An arginine projecting from a helix, one turn from an exposed leucine, marks the binding site on this PAS domain-containing protein from Geobacillus. Beside it lie strands bearing aliphatic side chains, bordered by charged residues. All structures and outcomes here reflect a computed picture of the interface rather than an experiment.

Target sequence: MVPDLKHINRFPMNNQHMLQHECVYKIALDHLYDGVFITDNECKILYVNEAYTKMSGLKYEDVVGHYVDDLESKGIFKNSTSPHVRRENKIISSIGKAKDGVEMLITGKPIYDENNELIYVVVNQRDISDLEIMRQKLIVTENKMAVVVPSRILCNVR

Starting minibinder, 91 residues: MSIVDAALLLINGSPGVKIKEISDDDDEWEVTVYSDNPEAFQRLYEDIILLLVEYFDDDDDDDDDFSQGFFSVDIDENGLPVLTIRLRRRR

Predicted structure:
């Protein structure tokens, strides 16, 4: 769009460098495999990336601007991690499921300003199917506790 | 075997991992461990993730003792990694 180039002054400061920098971060967030979910210090949802909306089956506009507690009371969210992060002020992980039943590792982290006041909670949701596949080769369950990992088996040779 | 027994089995089988504290009350079961062996700590962390996946995979089991599992990783005052596992009891 050639006319759009004439409006480059709408972008902030050091135009070319800062514009390229902001575009990279936005592209990275929108193309992460992990879902990203960010709230303010009251658990009001500020941002979700594209991976989150695909994993959850929820639309951006149905989530952003809402409080986590309100979505839980409506049954839309279950066992959310961010209220625990806010209350306890530490990194907290839990297990959840995506819309298609895929198991997810959900990790929330509190973000503080320079005055050590909580400003955001950032939540990462990661598909752990690869870990489950490796786990099936590493048998430590009740049937027999045999470790079957090719590199580990070779390392344990006497 | 209970999830508590399985978690303790994994912890006790992890070289260089030590239990710092166990707490058990009507609301929660909690264990905190630390380690000076980063490979064993990482492996335990992954094994606990998979244990929680297995236990909480069955949405239909109303007889489960626990409704939710959390865990956190931190660094203690000595610079050693710490893993806390918390299982919230069903009411």
């Amino acid at each position: 769009m050639v006319p759009d180039l004439k409006h480059i002054n709408r972008f902030p400061m050091n135009n070319q460098h800062m514009l390229q920098h902001e575009c990279v971060y936005k592209i990275a967030l929108d193309h992460l495999y992990d879902g990203v979910f960010i709230t303010d210090n009251e658990c009001k949802i500020l941002y979700v990336n594209e991976a989150y909306t695909k994993m959850s089956g929820l639309k951006y506009e149905d989530v952003v601007g809402h409080y986590v507690d309100d979505l839980e009371s409506k049954g839309i969210f279950k066992n959310s991690t961010s209220p625990h992060v806010r209350r306890e002020n530490k990194i907290i992980s839990s297990i959840g499921k995506a819309k298609d039943g895929v198991e997810m590792l959900i990790t929330g982290k509190p973000i503080y300003d320079e005055n050590n006041e909580l400003i955001y909670v950032v939540v990462n949701q990661r598909d752990i199917s690869d870990l489950e596949i490796m786990r099936q080769k590493l048998i430590v369950t009740e049937n027999k506790m045999a470790v079957v990992v090719p590199s580990r088996i070779l390392c344990n040779v006497r | 075997m209970s999830i508590v027994d399985a978690a303790l089995l994994l912890i006790n089988g992890s070289p260089g991992v030590k239990i710092k504290e166990i707490s058990d009350d009507d609301d929660e079961w909690e264990v905190t461990v630390y380690s000076d062996n980063p490979e064993a700590f990482q492996r335990l962390y992954e094994d606990i993730i998979l244990l929680l996946v297995e236990y909480f995979d069955d949405d239909d089991d109303d007889d489960d003792d626990f409704s939710q599992g959390f865990f956190s990783v931190d660094i203690d005052e000595n610079g050693l990694p710490v893993l806390t596992i918390r299982l919230r009891r069903r009411r």

Helix 2 of the binder lies across target Ile95, Leu105, Leu131 and Arg135, while its strand 3 runs alongside target Ser93. Each mutant is made from, and compared with, the best design so far, called the template.

The substitution p.Leu50Tyr replaces a helix 2 leucine resting against target Leu131, Glu132 and Arg135. Predicted affinity is lower, and the template stands. The mutant has no reliable placement, so it can only be inferred that the ring is too bulky here.

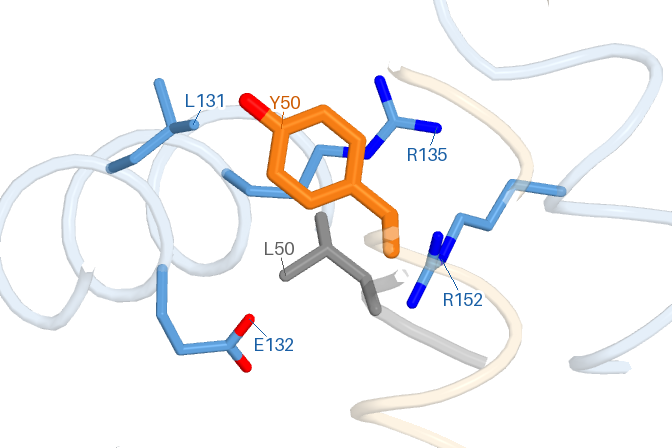
Binder p.Leu50Tyr beside target Leu131, Glu132 and Arg135, with the old side chain gray, the new one orange and target residues blue. In every panel, a dashed line is a polar contact in that particular model; the text goes by what most predictions agree on, which may be fewer bonds.

The next mutant combines p.Ile49Asp, p.Leu50Phe, p.Phe70Tyr and p.Ser72Ala. Besides Leu50, these alter Ile49, which touches target Leu105 and Leu131; Phe70, which meets target His84, Ile92 and Ser94; and Ser72, which grazes target Lys90 to Ile92. It is predicted to bind far more weakly and is discarded. No dependable complex emerges. Burying an aspartate between leucines is a plausible cause, though not an isolated one.

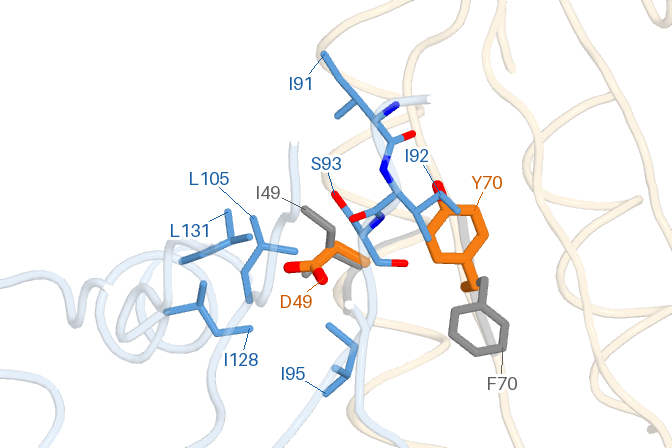
Binder p.Phe70Tyr and p.Ile49Asp, overlaid on the template's pose, with target Ile92, Leu105 and Leu131.

In helix 2, p.Gln42Glu changes a residue with no persistent target contact. Predicted affinity is higher, and the mutant becomes the template. Glu42 also lacks a steady partner, so contacts do not explain the gain.

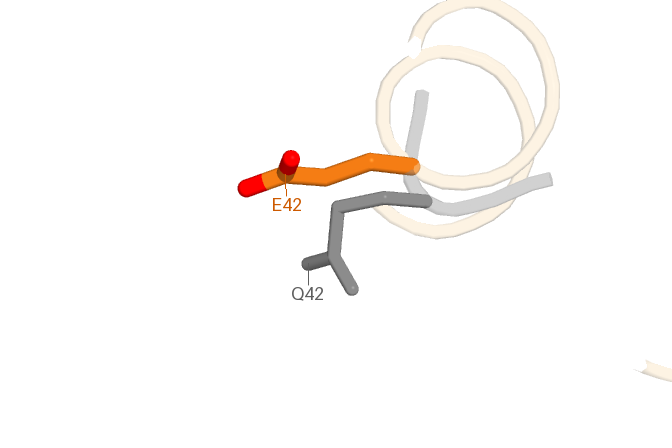
Binder p.Gln42Glu, with no target residue near enough to draw.

One turn along, p.Glu46Phe removes a glutamate that lies on target Leu131 and, in this template, pairs with Arg135. The mutant is predicted to bind more weakly, so Glu46 stays. The ring still reaches Leu131, but this apparently does not repay the lost salt bridge.

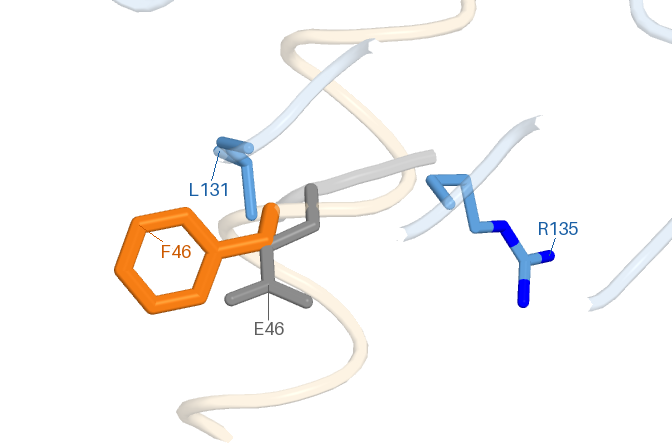
Binder p.Glu46Phe with target Leu131 and Arg135.

Another mutant carries p.Glu54Ala, p.Asp60Glu, p.Phe71Lys and p.Arg88Glu. Binder Glu54 forms a salt bridge with target Arg152, Arg88 hydrogen-bonds to target His84, and loop residue Asp60 has no regular partner. Phe71, in strand 3, shares a backbone hydrogen bond with target Ser93 and covers Leu105. Predicted affinity is much lower, and none is retained. The binding mode is uncertain; a charge in place of the Phe71 ring may be costly, as may the altered polar contacts.

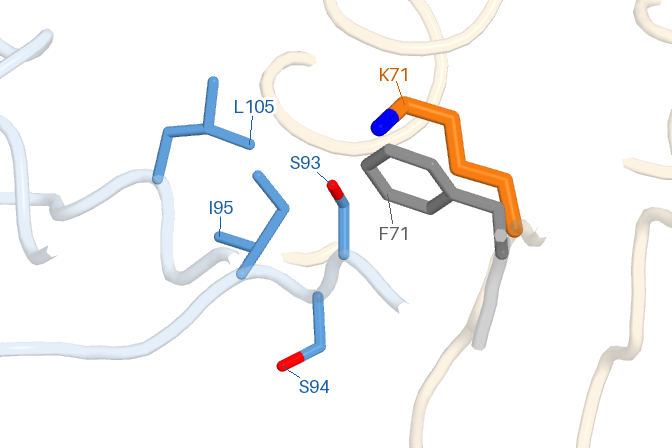
Binder p.Phe71Lys with target Ser93, Ser94, Ile95 and Leu105.

In strand 4, p.Arg86Lys exchanges the side chain that pairs with target Glu88. Predicted affinity is essentially unchanged, and the template keeps arginine. Lysine makes the same salt bridge, suggesting that either positive group serves.

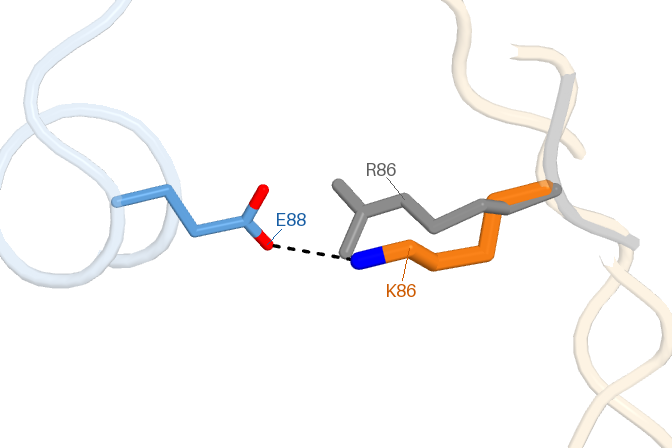
Binder p.Arg86Lys near target Glu88, with the template overlaid on the mutant's pose.

The substitutions p.Glu46Phe, p.Glu54Asp, p.Asp57Asn and p.Gln68Arg come together. The three original acids pair with target Arg135, Arg152 and Lys97, respectively, while Gln68 hydrogen-bonds to the backbone of target Asn79. This mutant is predicted to bind more weakly and is set aside. All three salt bridges disappear, and a new one from Arg68 to target Glu72 seems insufficient compensation. Since p.Glu46Phe is unfavorable alone, the others need not all be harmful.

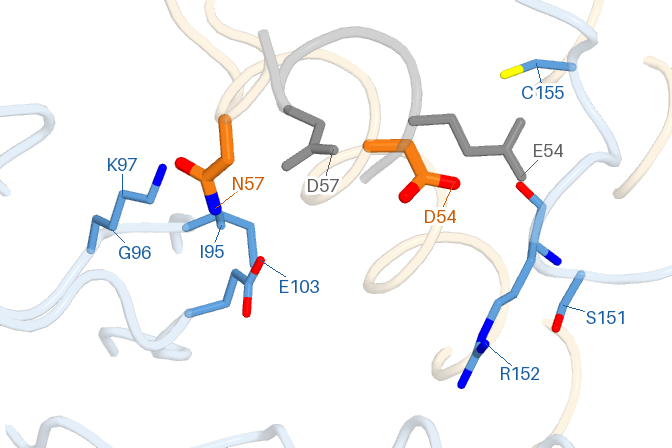
Binder p.Glu54Asp and p.Asp57Asn with target Lys97, Glu103, Ser151 and Arg152.

In helix 1, p.Leu10Asn replaces a leucine touching target Val149. Predicted affinity stays about level, and Leu10 is kept. The binder shifts, leaving Asn10 just brushing target Cys155, so the original hydrophobic contact appears dispensable.

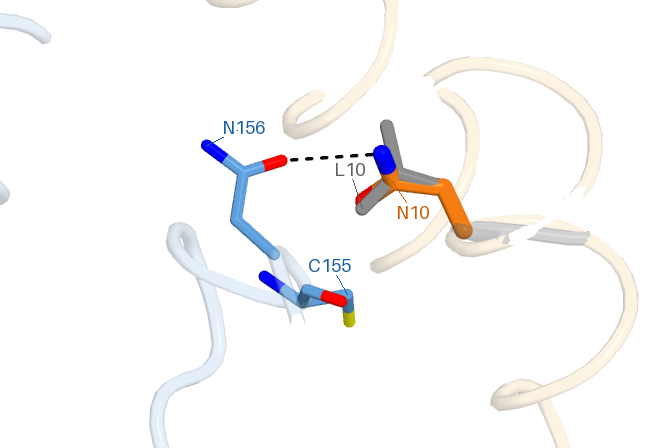
Binder p.Leu10Asn near target Cys155 and Asn156, with the template overlaid on the mutant's pose.

With p.Phe70Leu, strand 3 exchanges the ring that sits against target His84, Ile92 and Ser94. The mutant is predicted to bind more tightly and takes over as template. Leu70 keeps His84 and Ile92, while binder Phe71 gains packing against target Ser94, and binder Arg88 against His84. The smaller hydrophobic side chain may let its neighbors settle closer.

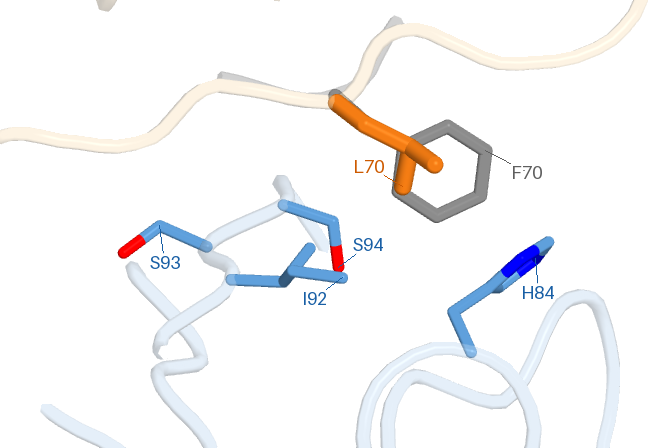
Binder p.Phe70Leu with target His84, Ile92, Ser93 and Ser94.

The substitution p.Tyr45Phe removes the hydroxyl from a helix 2 residue that only skims target Leu105. Predicted affinity is lower, so tyrosine remains. Phe45 has no lasting target contact, but so small a difference hardly explains the result.

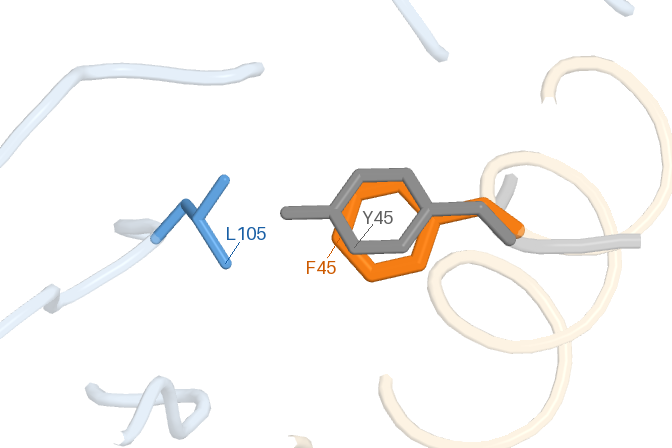
Binder p.Tyr45Phe with target Leu105.

A further mutant joins p.Arg43Lys, p.Glu46Asp, p.Ile49Leu and p.Phe71His. In the template, Arg43 is near target Arg135, Glu46 touches target Leu131, Ile49 touches target Leu105, and Phe71 spans target Ser93 to Ile95 and Leu105. It is predicted to bind much more weakly and is dropped. The binder cannot be placed with confidence. Reshaping both side chains over Leu105, and making one more polar, could be responsible.

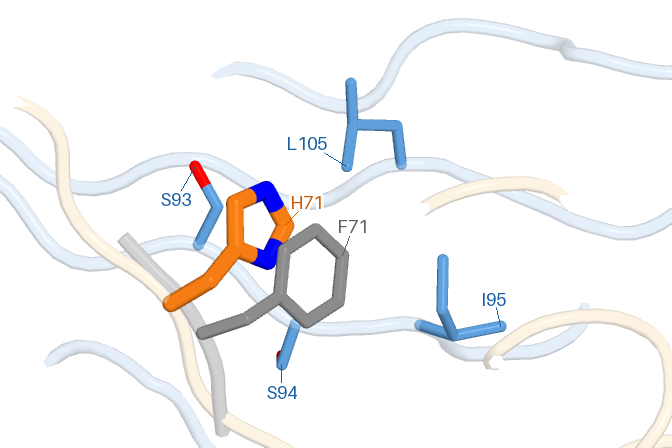
Binder p.Phe71His with target Ser93, Ser94, Ile95 and Leu105.

The substitution p.Leu50Lys puts a charge where leucine meets target Leu131, Glu132 and Arg135. Lower predicted affinity leaves the template in place. The binder moves, Lys50 retains only Leu131, and binder Asp47 loses its salt bridge to Arg135. Repulsion between the lysine and that arginine is a likely contributor.

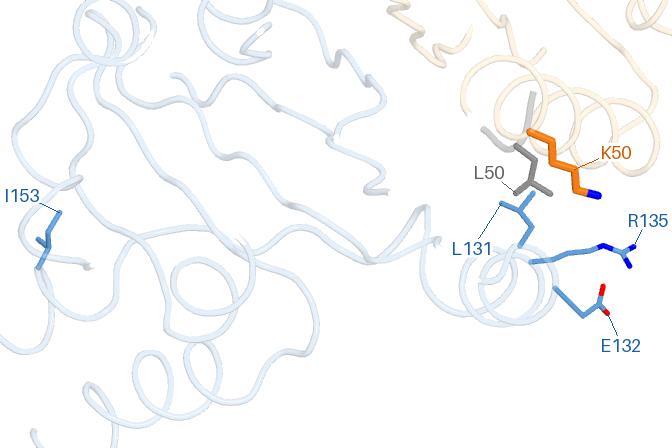
Binder p.Leu50Lys with target Leu131, Glu132 and Arg135.

Tested alone, p.Gln68Arg replaces the strand 3 glutamine that lies against target Asn79 and bonds to its backbone. Predicted affinity is lower, and Gln68 stays. Arginine preserves those contacts and adds hydrogen bonds to target Thr81 and Ser94. These contacts do not account for the loss, although an accompanying shift of the binder might.

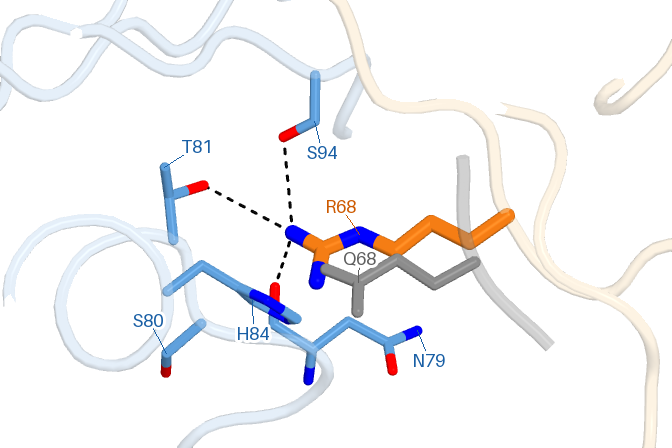
Binder p.Gln68Arg with target Asn79, Thr81 and Ser94.

Near the binder's amino terminus, p.Ile3Ala shortens a helix 1 residue without a stable target partner. The mutant is predicted to bind more weakly and is not pursued. The binder repositions, and its Phe71 loses contact with target Ser94, perhaps because Ile3 supports the binder's own fold.

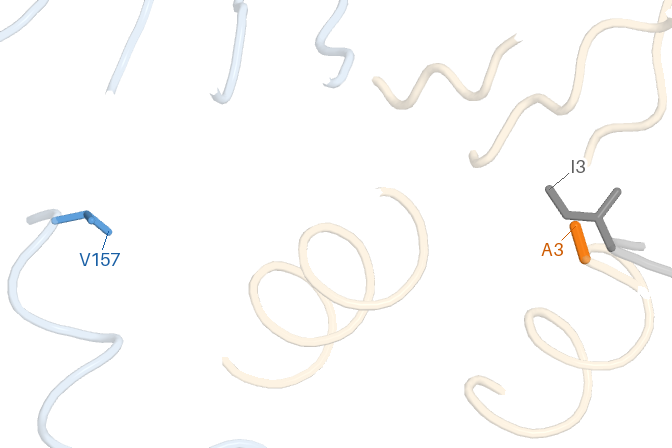
Binder p.Ile3Ala with target Val157.

The next combination is p.Leu9Ile, p.Leu51Glu, p.Val53Arg and p.Arg86His. Neither leucine consistently touches the target, whereas Val53 rests on target Ile95 and Glu103, and Arg86 pairs with target Glu88. Predicted affinity is far lower, and the template is unchanged. With no trustworthy pose, crowding at position 53 and loss of the charge at 86 remain only possible explanations.

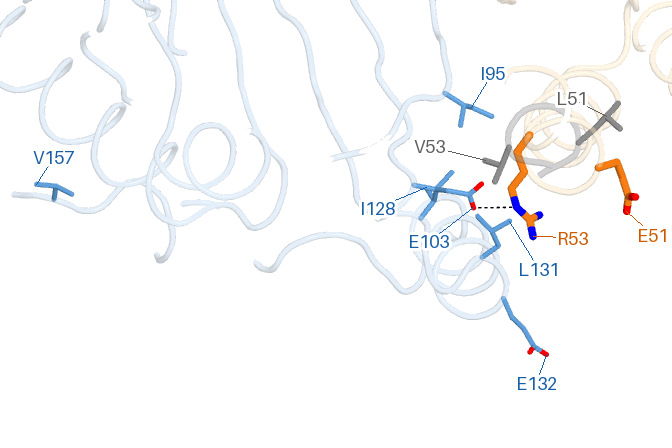
Binder p.Val53Arg and p.Leu51Glu with target Ile95, Glu103, Ile128 and Leu131.

Another mutant brings together p.Leu9Gln, p.Glu54Tyr, p.Leu70Lys and p.Arg88Leu. Leu9 has no steady partner, and Glu54 now merely grazes target Cys155; Leu70 and Arg88 both meet target His84, with Leu70 also on Ile92. Much lower predicted affinity rules it out. In a shifted pose, Tyr54 reaches target Leu154 and Lys70 keeps the leucine's partners, but Leu88 leaves His84 and binder Phe71 leaves target Ser94. A charge beside Ile92 and thinner packing around His84 may both contribute.

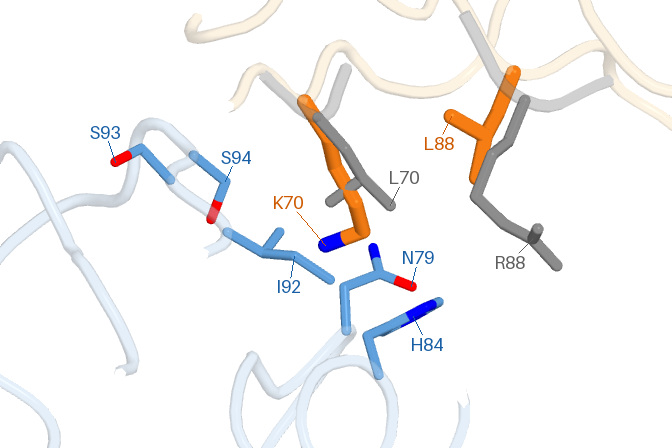
Binder p.Leu70Lys and p.Arg88Leu with target His84, Ile92 and Ser94.

The set p.Leu9Gln, p.Glu54Asp, p.Asp57Arg and p.Ser67Arg revisits the peripheral positions 9 and 54. It also alters Asp57 in helix 2, which pairs with target Lys97 but sits near the like-charged Glu103, and Ser67 in strand 3, which brushes target Asn79. The mutant is predicted to bind more tightly and becomes the template. Arg57 forms a salt bridge with Glu103 and a backbone hydrogen bond to Lys97, and the Arg67 backbone bonds to Asn79. Gln9 and Asp54 make no steady contact. Turning repulsion from Glu103 into attraction plausibly helps, though no mutant isolates it.

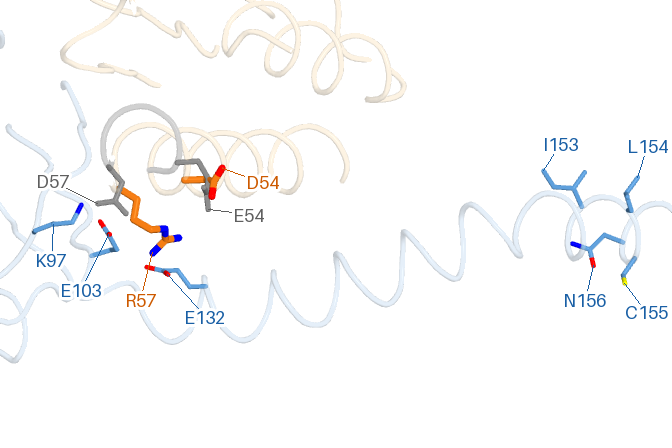
Binder p.Asp57Arg and p.Glu54Asp with target Lys97, Glu103 and Cys155.

This template is the best design overall, with a confidently modelled interface and far higher predicted affinity than the start. It carries p.Leu9Gln, p.Gln42Glu, p.Glu54Asp, p.Asp57Arg, p.Ser67Arg and p.Phe70Leu.

Final sequence: MSIVDAALQLINGSPGVKIKEISDDDDEWEVTVYSDNPEAFERLYEDIILLLVDYFRDDDDDDDDFRQGLFSVDIDENGLPVLTIRLRRRR

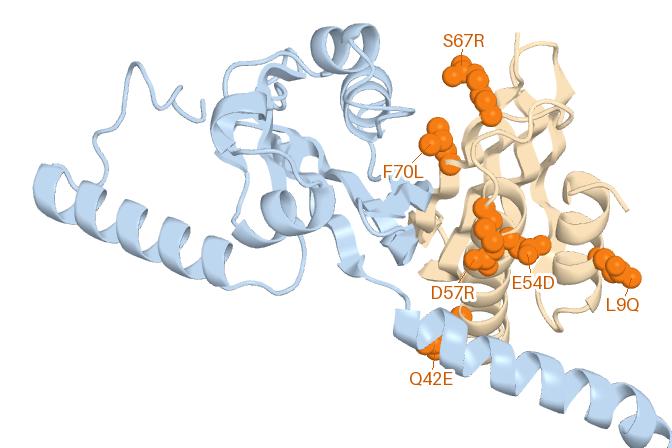
The final complex, with the target pale blue, the binder pale orange and side chains that differ from the start as orange spheres.

The predictions favor a binder that covers target Ile95, Leu105 and Leu131 with hydrophobic side chains: Ile49, Leu50, Leu52 and Val53 from helix 2, and Phe71 from a strand hydrogen-bonded to target Ser93. Leucine is preferred to tyrosine or lysine at binder position 50, and to phenylalanine at 70, against target His84 and Ile92. Charges at 49, 53, 70 and 71 appear best avoided, although that evidence comes only from combined substitutions.

Around this core, the predictions favor complementary polar groups: acids at binder positions 46 and 47 near target Arg135, arginine or lysine at 86 for target Glu88, glutamine at 68 for target Asn79, and probably arginines at 57 and 88 for target Glu103 and His84. They also favor keeping binder Ile3, Glu42 and Tyr45, which influence predicted affinity despite having little or no contact with the target.